Researcher: The target is EGF domain-specific O-linked N-acetylglucosamine transferase from Dreissena polymorpha, and the binder is an 83-residue minibinder.

Target sequence: MLWPTVGYDSPLNEHELKGVPKLEEFRTFFLRQHGIAINDKLSCDNLTIVFLWRRDYVAHPRNPSGTVSRKIKNEEEVVAAAKQHLREHSILDIQIDLLAMRDQLKMVSHTDILIGMHGAGLSHTLFLPRHAGLIELYPTYWSTANVHFKGMARWRGLYYRSWQNSDITKELNDKYTVVNVNSVISLLSSMVHEICTS

Starting design: SFLSALKAYLKRIKNPSEAREYVREVFEEEGDSFAYDLYELFKNILFFIKNDPELKKEKNSKEVIKKLELVVKSFEEEIKEKR

How does it sit?

Modeller: Every structure and binding effect here is inferred by computation, not observed. The binder's helix 3 lays Leu41, Ile45 and Phe48 against the target's Phe26. From helix 2, Glu30 forms salt bridges with target Arg54 and Arg70. Helix 1 rests on target Trp155, helix 4 meets target Lys22, and helix 5 reaches target Arg62.

Researcher: What does S33K+I45E do?

Modeller: This mutant is predicted to bind much more weakly. In helix 3, Ser33 hydrogen-bonds to the backbone of target Asp97, and Ile45 touches target Phe26. No reliable pose emerges after the swaps. Putting a charge against an aromatic face may be costly, though either swap could be responsible.

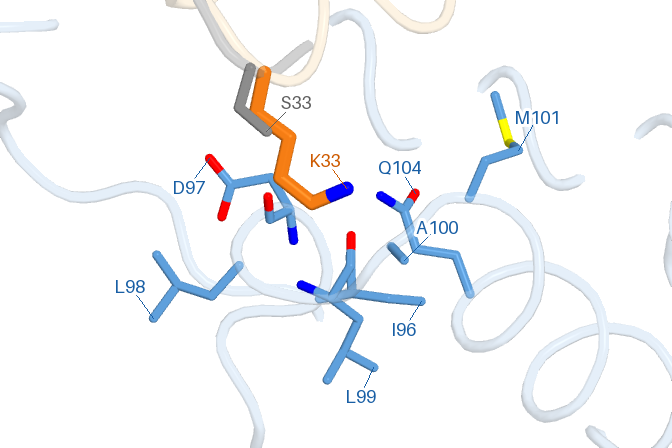
S33K overlaid on the starting pose near target Asp97 and Met101, with the old side chain gray, the new one orange and target residues blue. These views use one predicted model apiece and draw its polar contacts as dashes; the text goes by what most predictions agree on, which may be fewer bonds.

Researcher: And K7L+K82R?

Modeller: It is predicted to bind more tightly and becomes the incumbent, the design that subsequent swaps build on. Position 7 in helix 1 has no lasting target contact either way. In helix 5, Lys82's hydrogen bond to target His60 gives way to Arg82 lying against target Arg62. Arginines can stack despite their like charges, which might help, but neither swap is isolated.

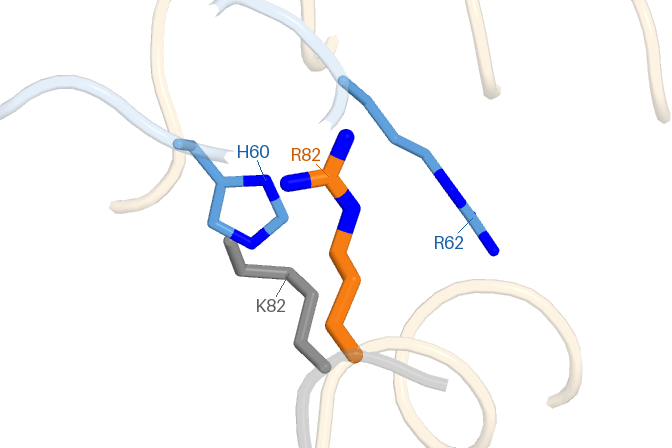
K82R beside target His60 and Arg62.

Researcher: What about F42L+E78A?

Modeller: Weaker binding is predicted. Phe42 in helix 3 rests on target Trp3, and Glu78 in helix 5 forms a salt bridge with target Arg62. Both shorter replacements lose contact, so either loss could matter.

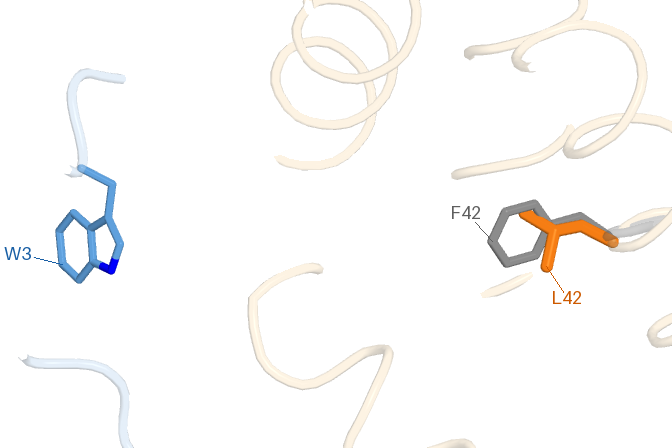
F42L near target Trp3.

Researcher: How does S4D+L41F fare?

Modeller: The pair is predicted to bind more weakly. In helix 1, Ser4 only grazes target His15, and aspartate makes no lasting contact. Leu41 in helix 3 nestles against target Phe26, Phe30 and Phe127; phenylalanine keeps these and adds target Met1 and Leu126. The extra contacts don't explain the decline, although the ring may fit awkwardly.

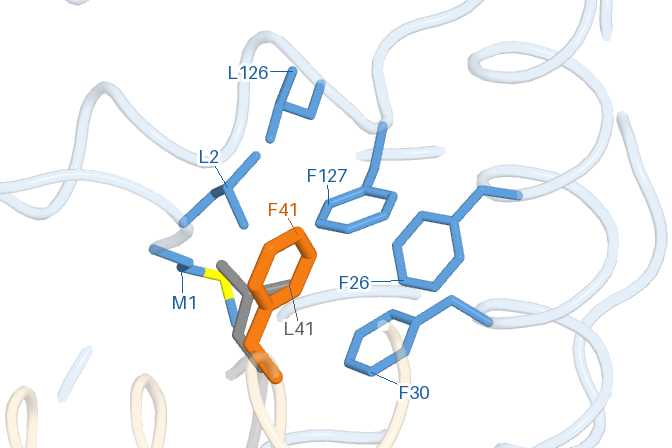
L41F among target Phe26, Phe30, Leu126 and Phe127.

Researcher: What happens with Y9T+E40N?

Modeller: Predicted binding is far weaker. Tyr9 in helix 1 spans target Trp3, Leu12, His148 and Met152, whereas threonine reaches only Trp3. In helix 3, Asn40 lacks Glu40's hydrogen bond to target His34. Both replacements seem too short for their partners.

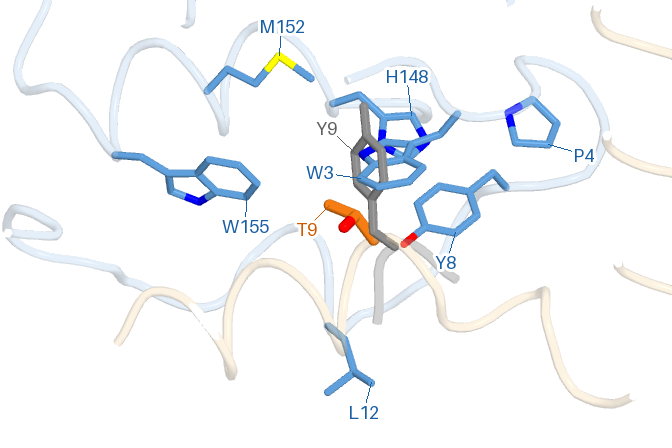
Y9T with target Trp3, Leu12, His148 and Met152.

Researcher: And F42E+E54M?

Modeller: This one is expected to bind more weakly. Glutamate at 42, like leucine, loses target Trp3, suggesting that the ring is useful. In helix 4, uncharged Met54 gives up Glu54's salt bridge and merely brushes target Lys22.

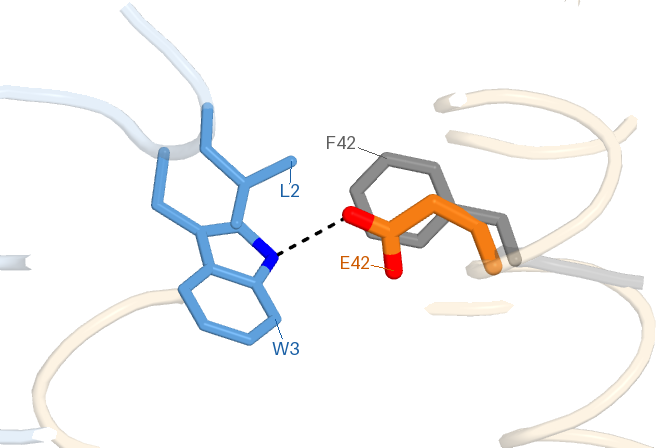
F42E near target Leu2 and Trp3.

Researcher: What does L38N+L55V give?

Modeller: It is predicted to bind much more weakly. Leu38 in helix 3 and its replacement both lightly touch target Trp3 and Ala120, while position 55 in helix 4 stays against target Lys22. The contacts explain little, though asparagine and valine both favor helices less than leucine does.

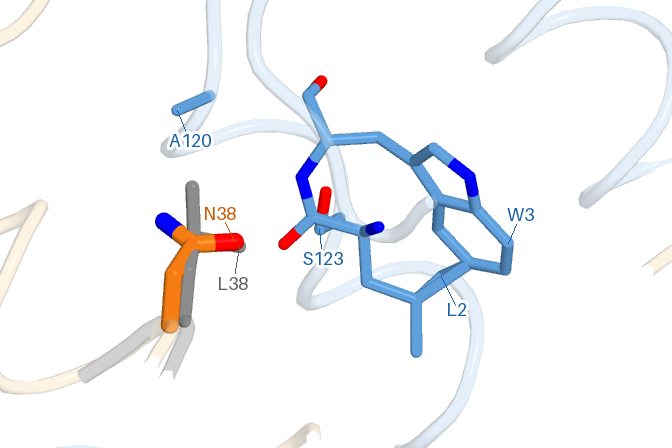
L38N near target Trp3, Ala120 and Ser123.

Researcher: How about E29K+L55S?

Modeller: Much weaker binding is predicted, with no dependable pose. Glu29 in helix 2 makes a backbone hydrogen bond to target Arg54. Lysine could still make it, but brings positive charge to an arginine-rich patch. Serine also removes most of the side chain that Leu55 lays against target Lys22.

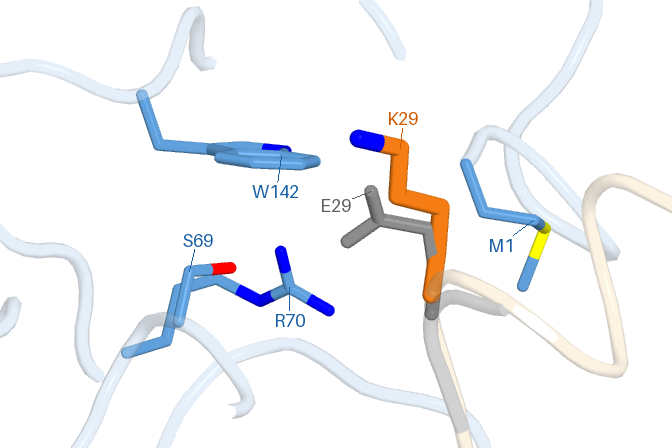
E29K overlaid on the incumbent's pose near target Ser69 and Arg70.

Researcher: And E30A+L41D?

Modeller: The mutant is predicted to bind far more weakly, and its placement is uncertain. Alanine cannot form Glu30's salt bridges to target Arg54 and Arg70, and Asp41 would put a charge among the target phenylalanines around Leu41. Either could plausibly disrupt the interface.

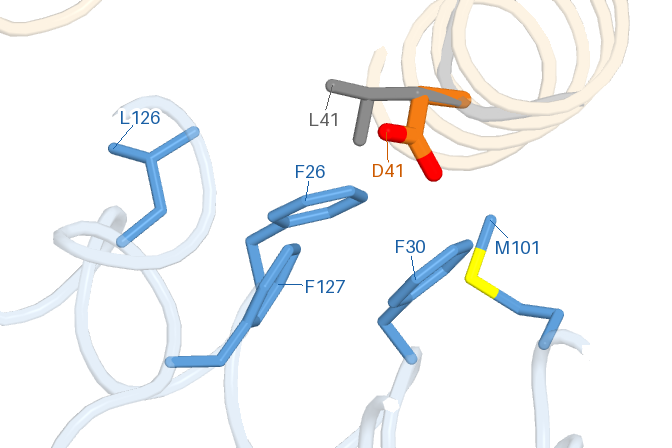
L41D overlaid on the incumbent's pose among target Phe26, Phe30 and Phe127.

Researcher: What comes of F34Y+F48Y?

Modeller: These helix 3 swaps are predicted to weaken binding. Tyr34 keeps target Asp97 and Gly121 but loses Phe34's contacts with target Ile96 and Ala120, perhaps because the hydroxyl lacks room. Tyr48 retains Phe48's contacts with target Glu25, Phe26 and Phe29 and gains a hydrogen bond to Glu25, yet the pair still falls short.

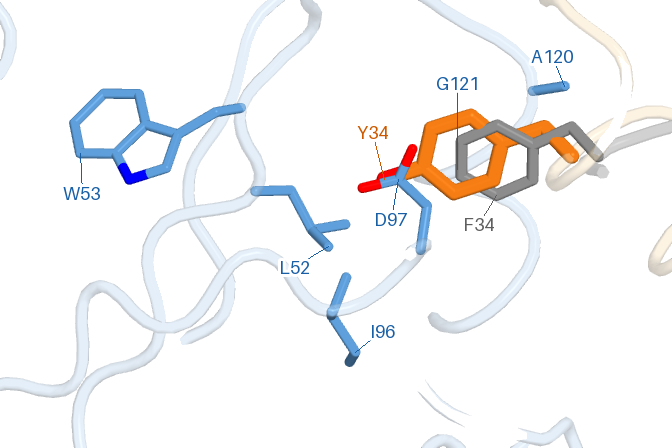
F34Y with target Ile96, Asp97, Ala120 and Gly121.

Researcher: What about A8F+I45M?

Modeller: This design is predicted to bind more tightly and takes over as the incumbent. In helix 1, Ala8 touches target Pro11, while Phe8 has no lasting partner. Met45 meets target Phe26 as isoleucine does, and its flexibility may ease the fit. Elsewhere, binder Phe27 and Glu28 gain hydrogen bonds to target Asn63 and Ser65, respectively. The binder may be seated better, but neither swap can take the credit alone.

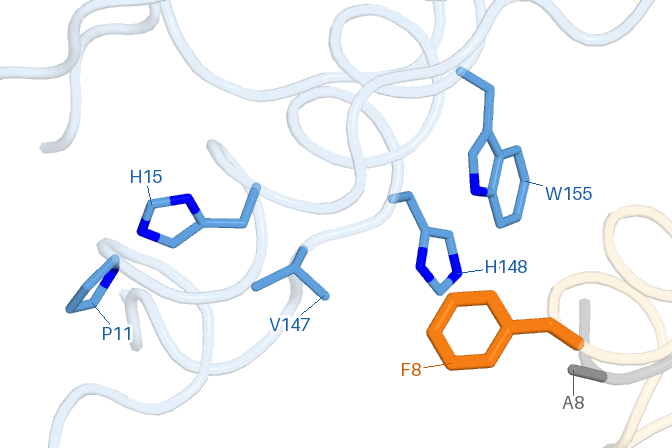
A8F near target Pro11, His148 and Trp155.

Researcher: And S4K+L38Q?

Modeller: The prediction is weaker binding. Position 4 has no lasting partner before or after. Gln38 trades leucine's contact with target Ala120 for target Trp3 and a hydrogen bond to target Ser123, while the binder's bonds to target Ser65 disappear. With asparagine also faring poorly, position 38 may prefer a nonpolar side chain.

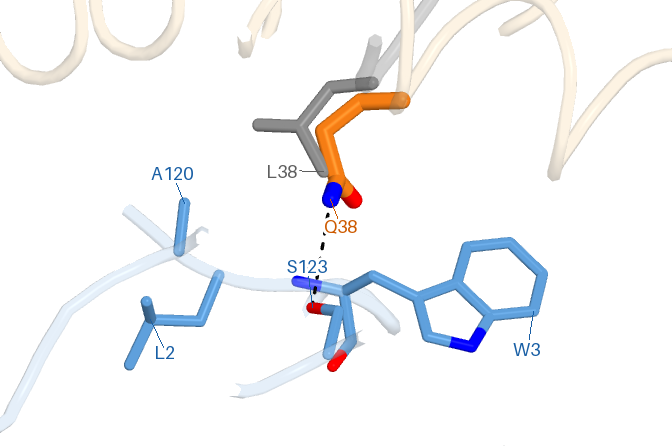
L38Q with target Trp3, Ala120 and Ser123.

Researcher: How does E40A+F48M do?

Modeller: It is expected to bind far more weakly and has no trustworthy pose. Alanine removes the side chain with which Glu40 touches target Phe30 and hydrogen-bonds to target His34. Methionine removes the ring that Phe48 sets against target Phe26 and Phe29. Both may help anchor helix 3.

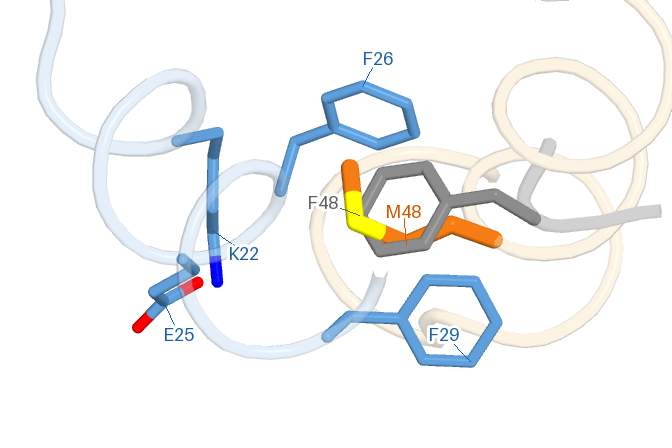
F48M near target Glu25, Phe26 and Phe29.

Researcher: What does E28F+D37W do?

Modeller: Predicted binding is about the same, so the incumbent stays. In helix 2, Phe28 keeps the backbone bond to target Tyr57 but loses Glu28's bonds to target Ser65. In helix 3, Trp37 gives up Asp37's hydrogen bond to target Gln104, bonds to target Ser123, and spreads beyond target Met101 onto Leu105, His124 and Phe127. Gains and losses may cancel.

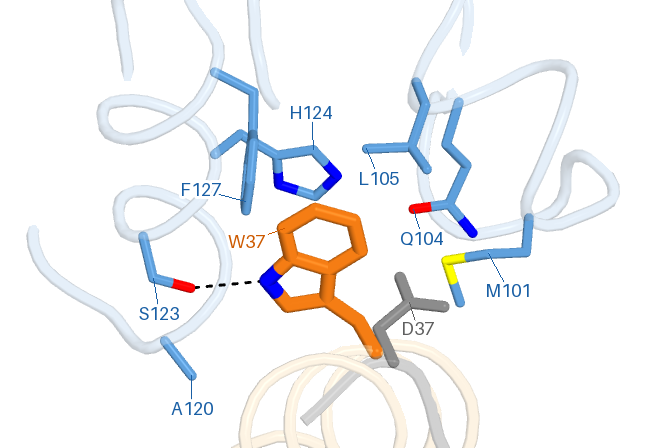
D37W among target Met101, Gln104, Ser123, His124 and Phe127.

Researcher: And Y9L+E30D?

Modeller: Together they are predicted to bind more weakly. Leu9 still touches target His148 and Trp155 and adds target Met152, but lacks tyrosine's hydrogen bond to the His148 backbone. Asp30 keeps the salt bridge to target Arg54 but seems too short for target Arg70, which binder Glu29 picks up.

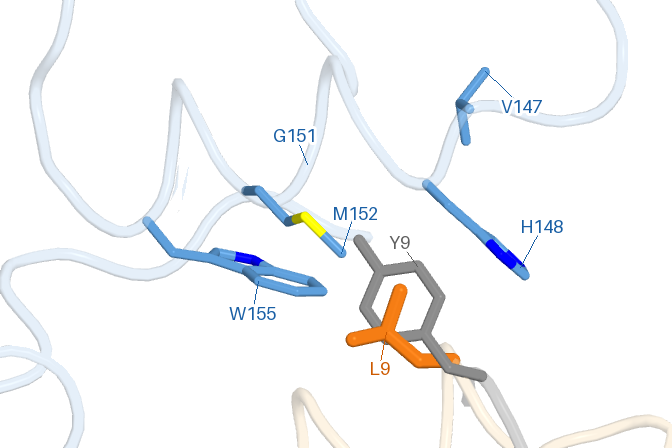
Y9L beside target His148, Met152 and Trp155.

Researcher: What about F2Y+E78K?

Modeller: Far weaker binding is predicted. In helix 1, Tyr2 keeps Phe2's contacts with target Lys22 and Leu23 and adds target Phe26. Lys78 loses the salt bridge to target Arg62 and may repel it. Alanine loses that bridge too, which suggests the acid matters.

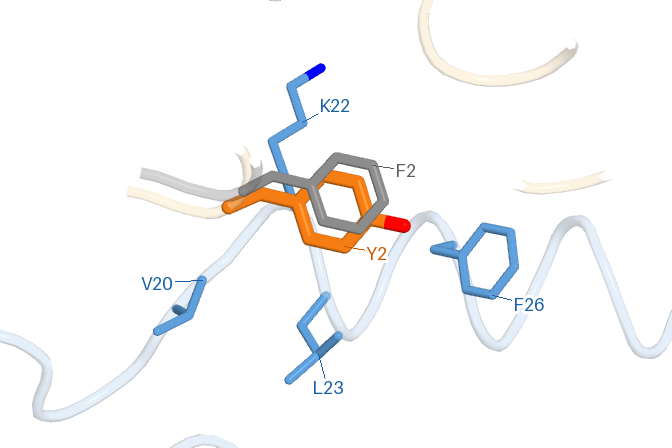
F2Y near target Lys22, Leu23 and Phe26.

Researcher: How does A5I+E54D fare?

Modeller: It is predicted to bind much more weakly. In helix 1, Ile5 keeps alanine's contact with target Trp155 and adds target Val20, while Asp54 preserves the salt bridge to target Lys22. These contacts don't explain the drop. Added bulk might shift the binder, since helix 2 loses contacts with target Asn63 and Ser65.

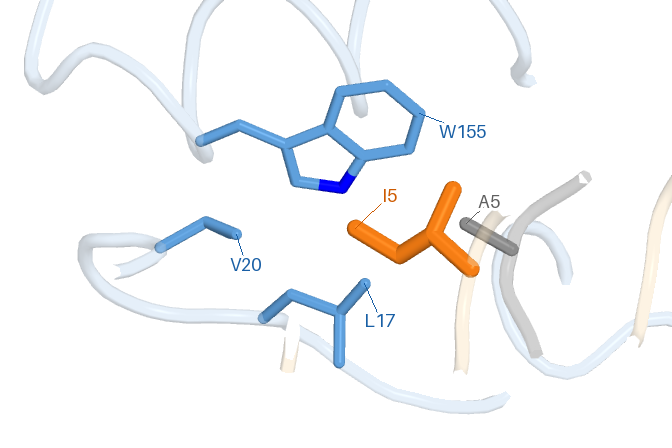
A5I near target Val20 and Trp155.

Researcher: And S1V+N44S?

Modeller: The mutant is expected to bind more weakly. At the binder's N-terminus, Ser1 skims target Val20, whereas valine rests on target Leu17. In helix 3, Ser44 keeps target Phe30, exchanges Asn44's contact with target Phe29 for Phe26, and hydrogen-bonds to target Gln33. The cause is unclear, though binder Glu28 again loses its bonds to target Ser65.

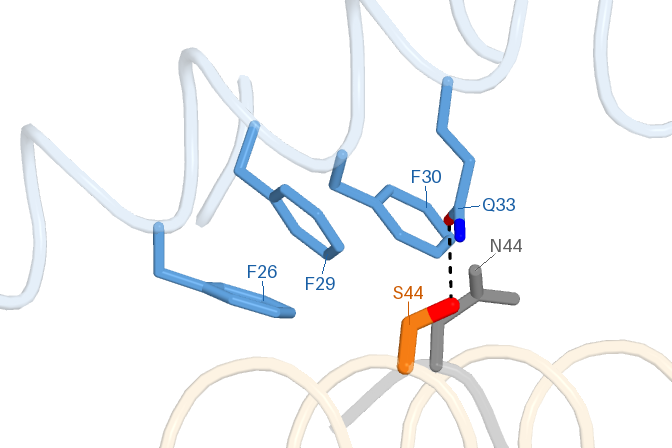
N44S with target Phe26, Phe29, Phe30 and Gln33.

Researcher: Which design comes out best overall?

Modeller: The one carrying K7L+A8F+I45M+K82R. It is predicted to bind much more tightly than the start, with a confidently modelled interface.

Final sequence: SFLSALLFYLKRIKNPSEAREYVREVFEEEGDSFAYDLYELFKNMLFFIKNDPELKKEKNSKEVIKKLELVVKSFEEEIKERR

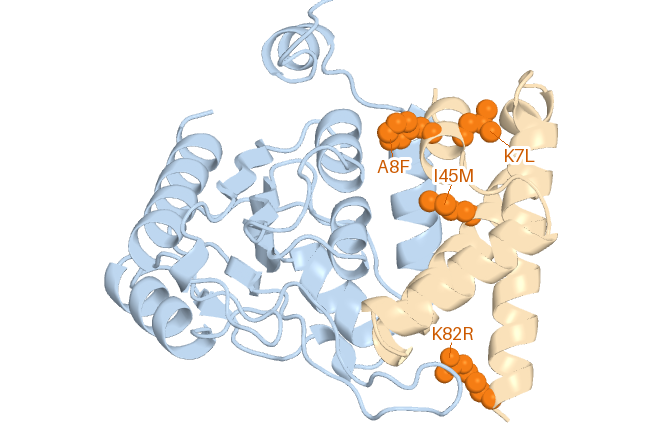
The final complex, with the target pale blue, the binder pale orange and side chains that differ from the start as orange spheres.

Researcher: So what does this target want from a binder?

Modeller: The predictions favor a nonpolar helix 3 face against the target's Phe26, Phe29 and Phe127: leucine at binder position 41, methionine at 45 and phenylalanine at 48. Along that helix, they favor keeping Phe34, Leu38, Phe42 and Asn44. In helix 1, they favor small Ala5 against target Trp155 and Tyr9, whose ring and hydroxyl suit target His148.

Around these, they favor glutamates for their charge and reach: binder Glu30 for target Arg54 and Arg70, Glu40 for target His34, Glu54 for target Lys22, and Glu78 for target Arg62. Binder Leu7, Phe8 and Arg82 accompany the predicted gains, although only Arg82 steadily touches the target.

They disfavor charges on the nonpolar face, lysines replacing acids near the target's arginines, and shortening the anchoring side chains. Extra contacts alone do not assure tighter predicted binding. Because every swap comes paired with another, each single-position preference remains an inference.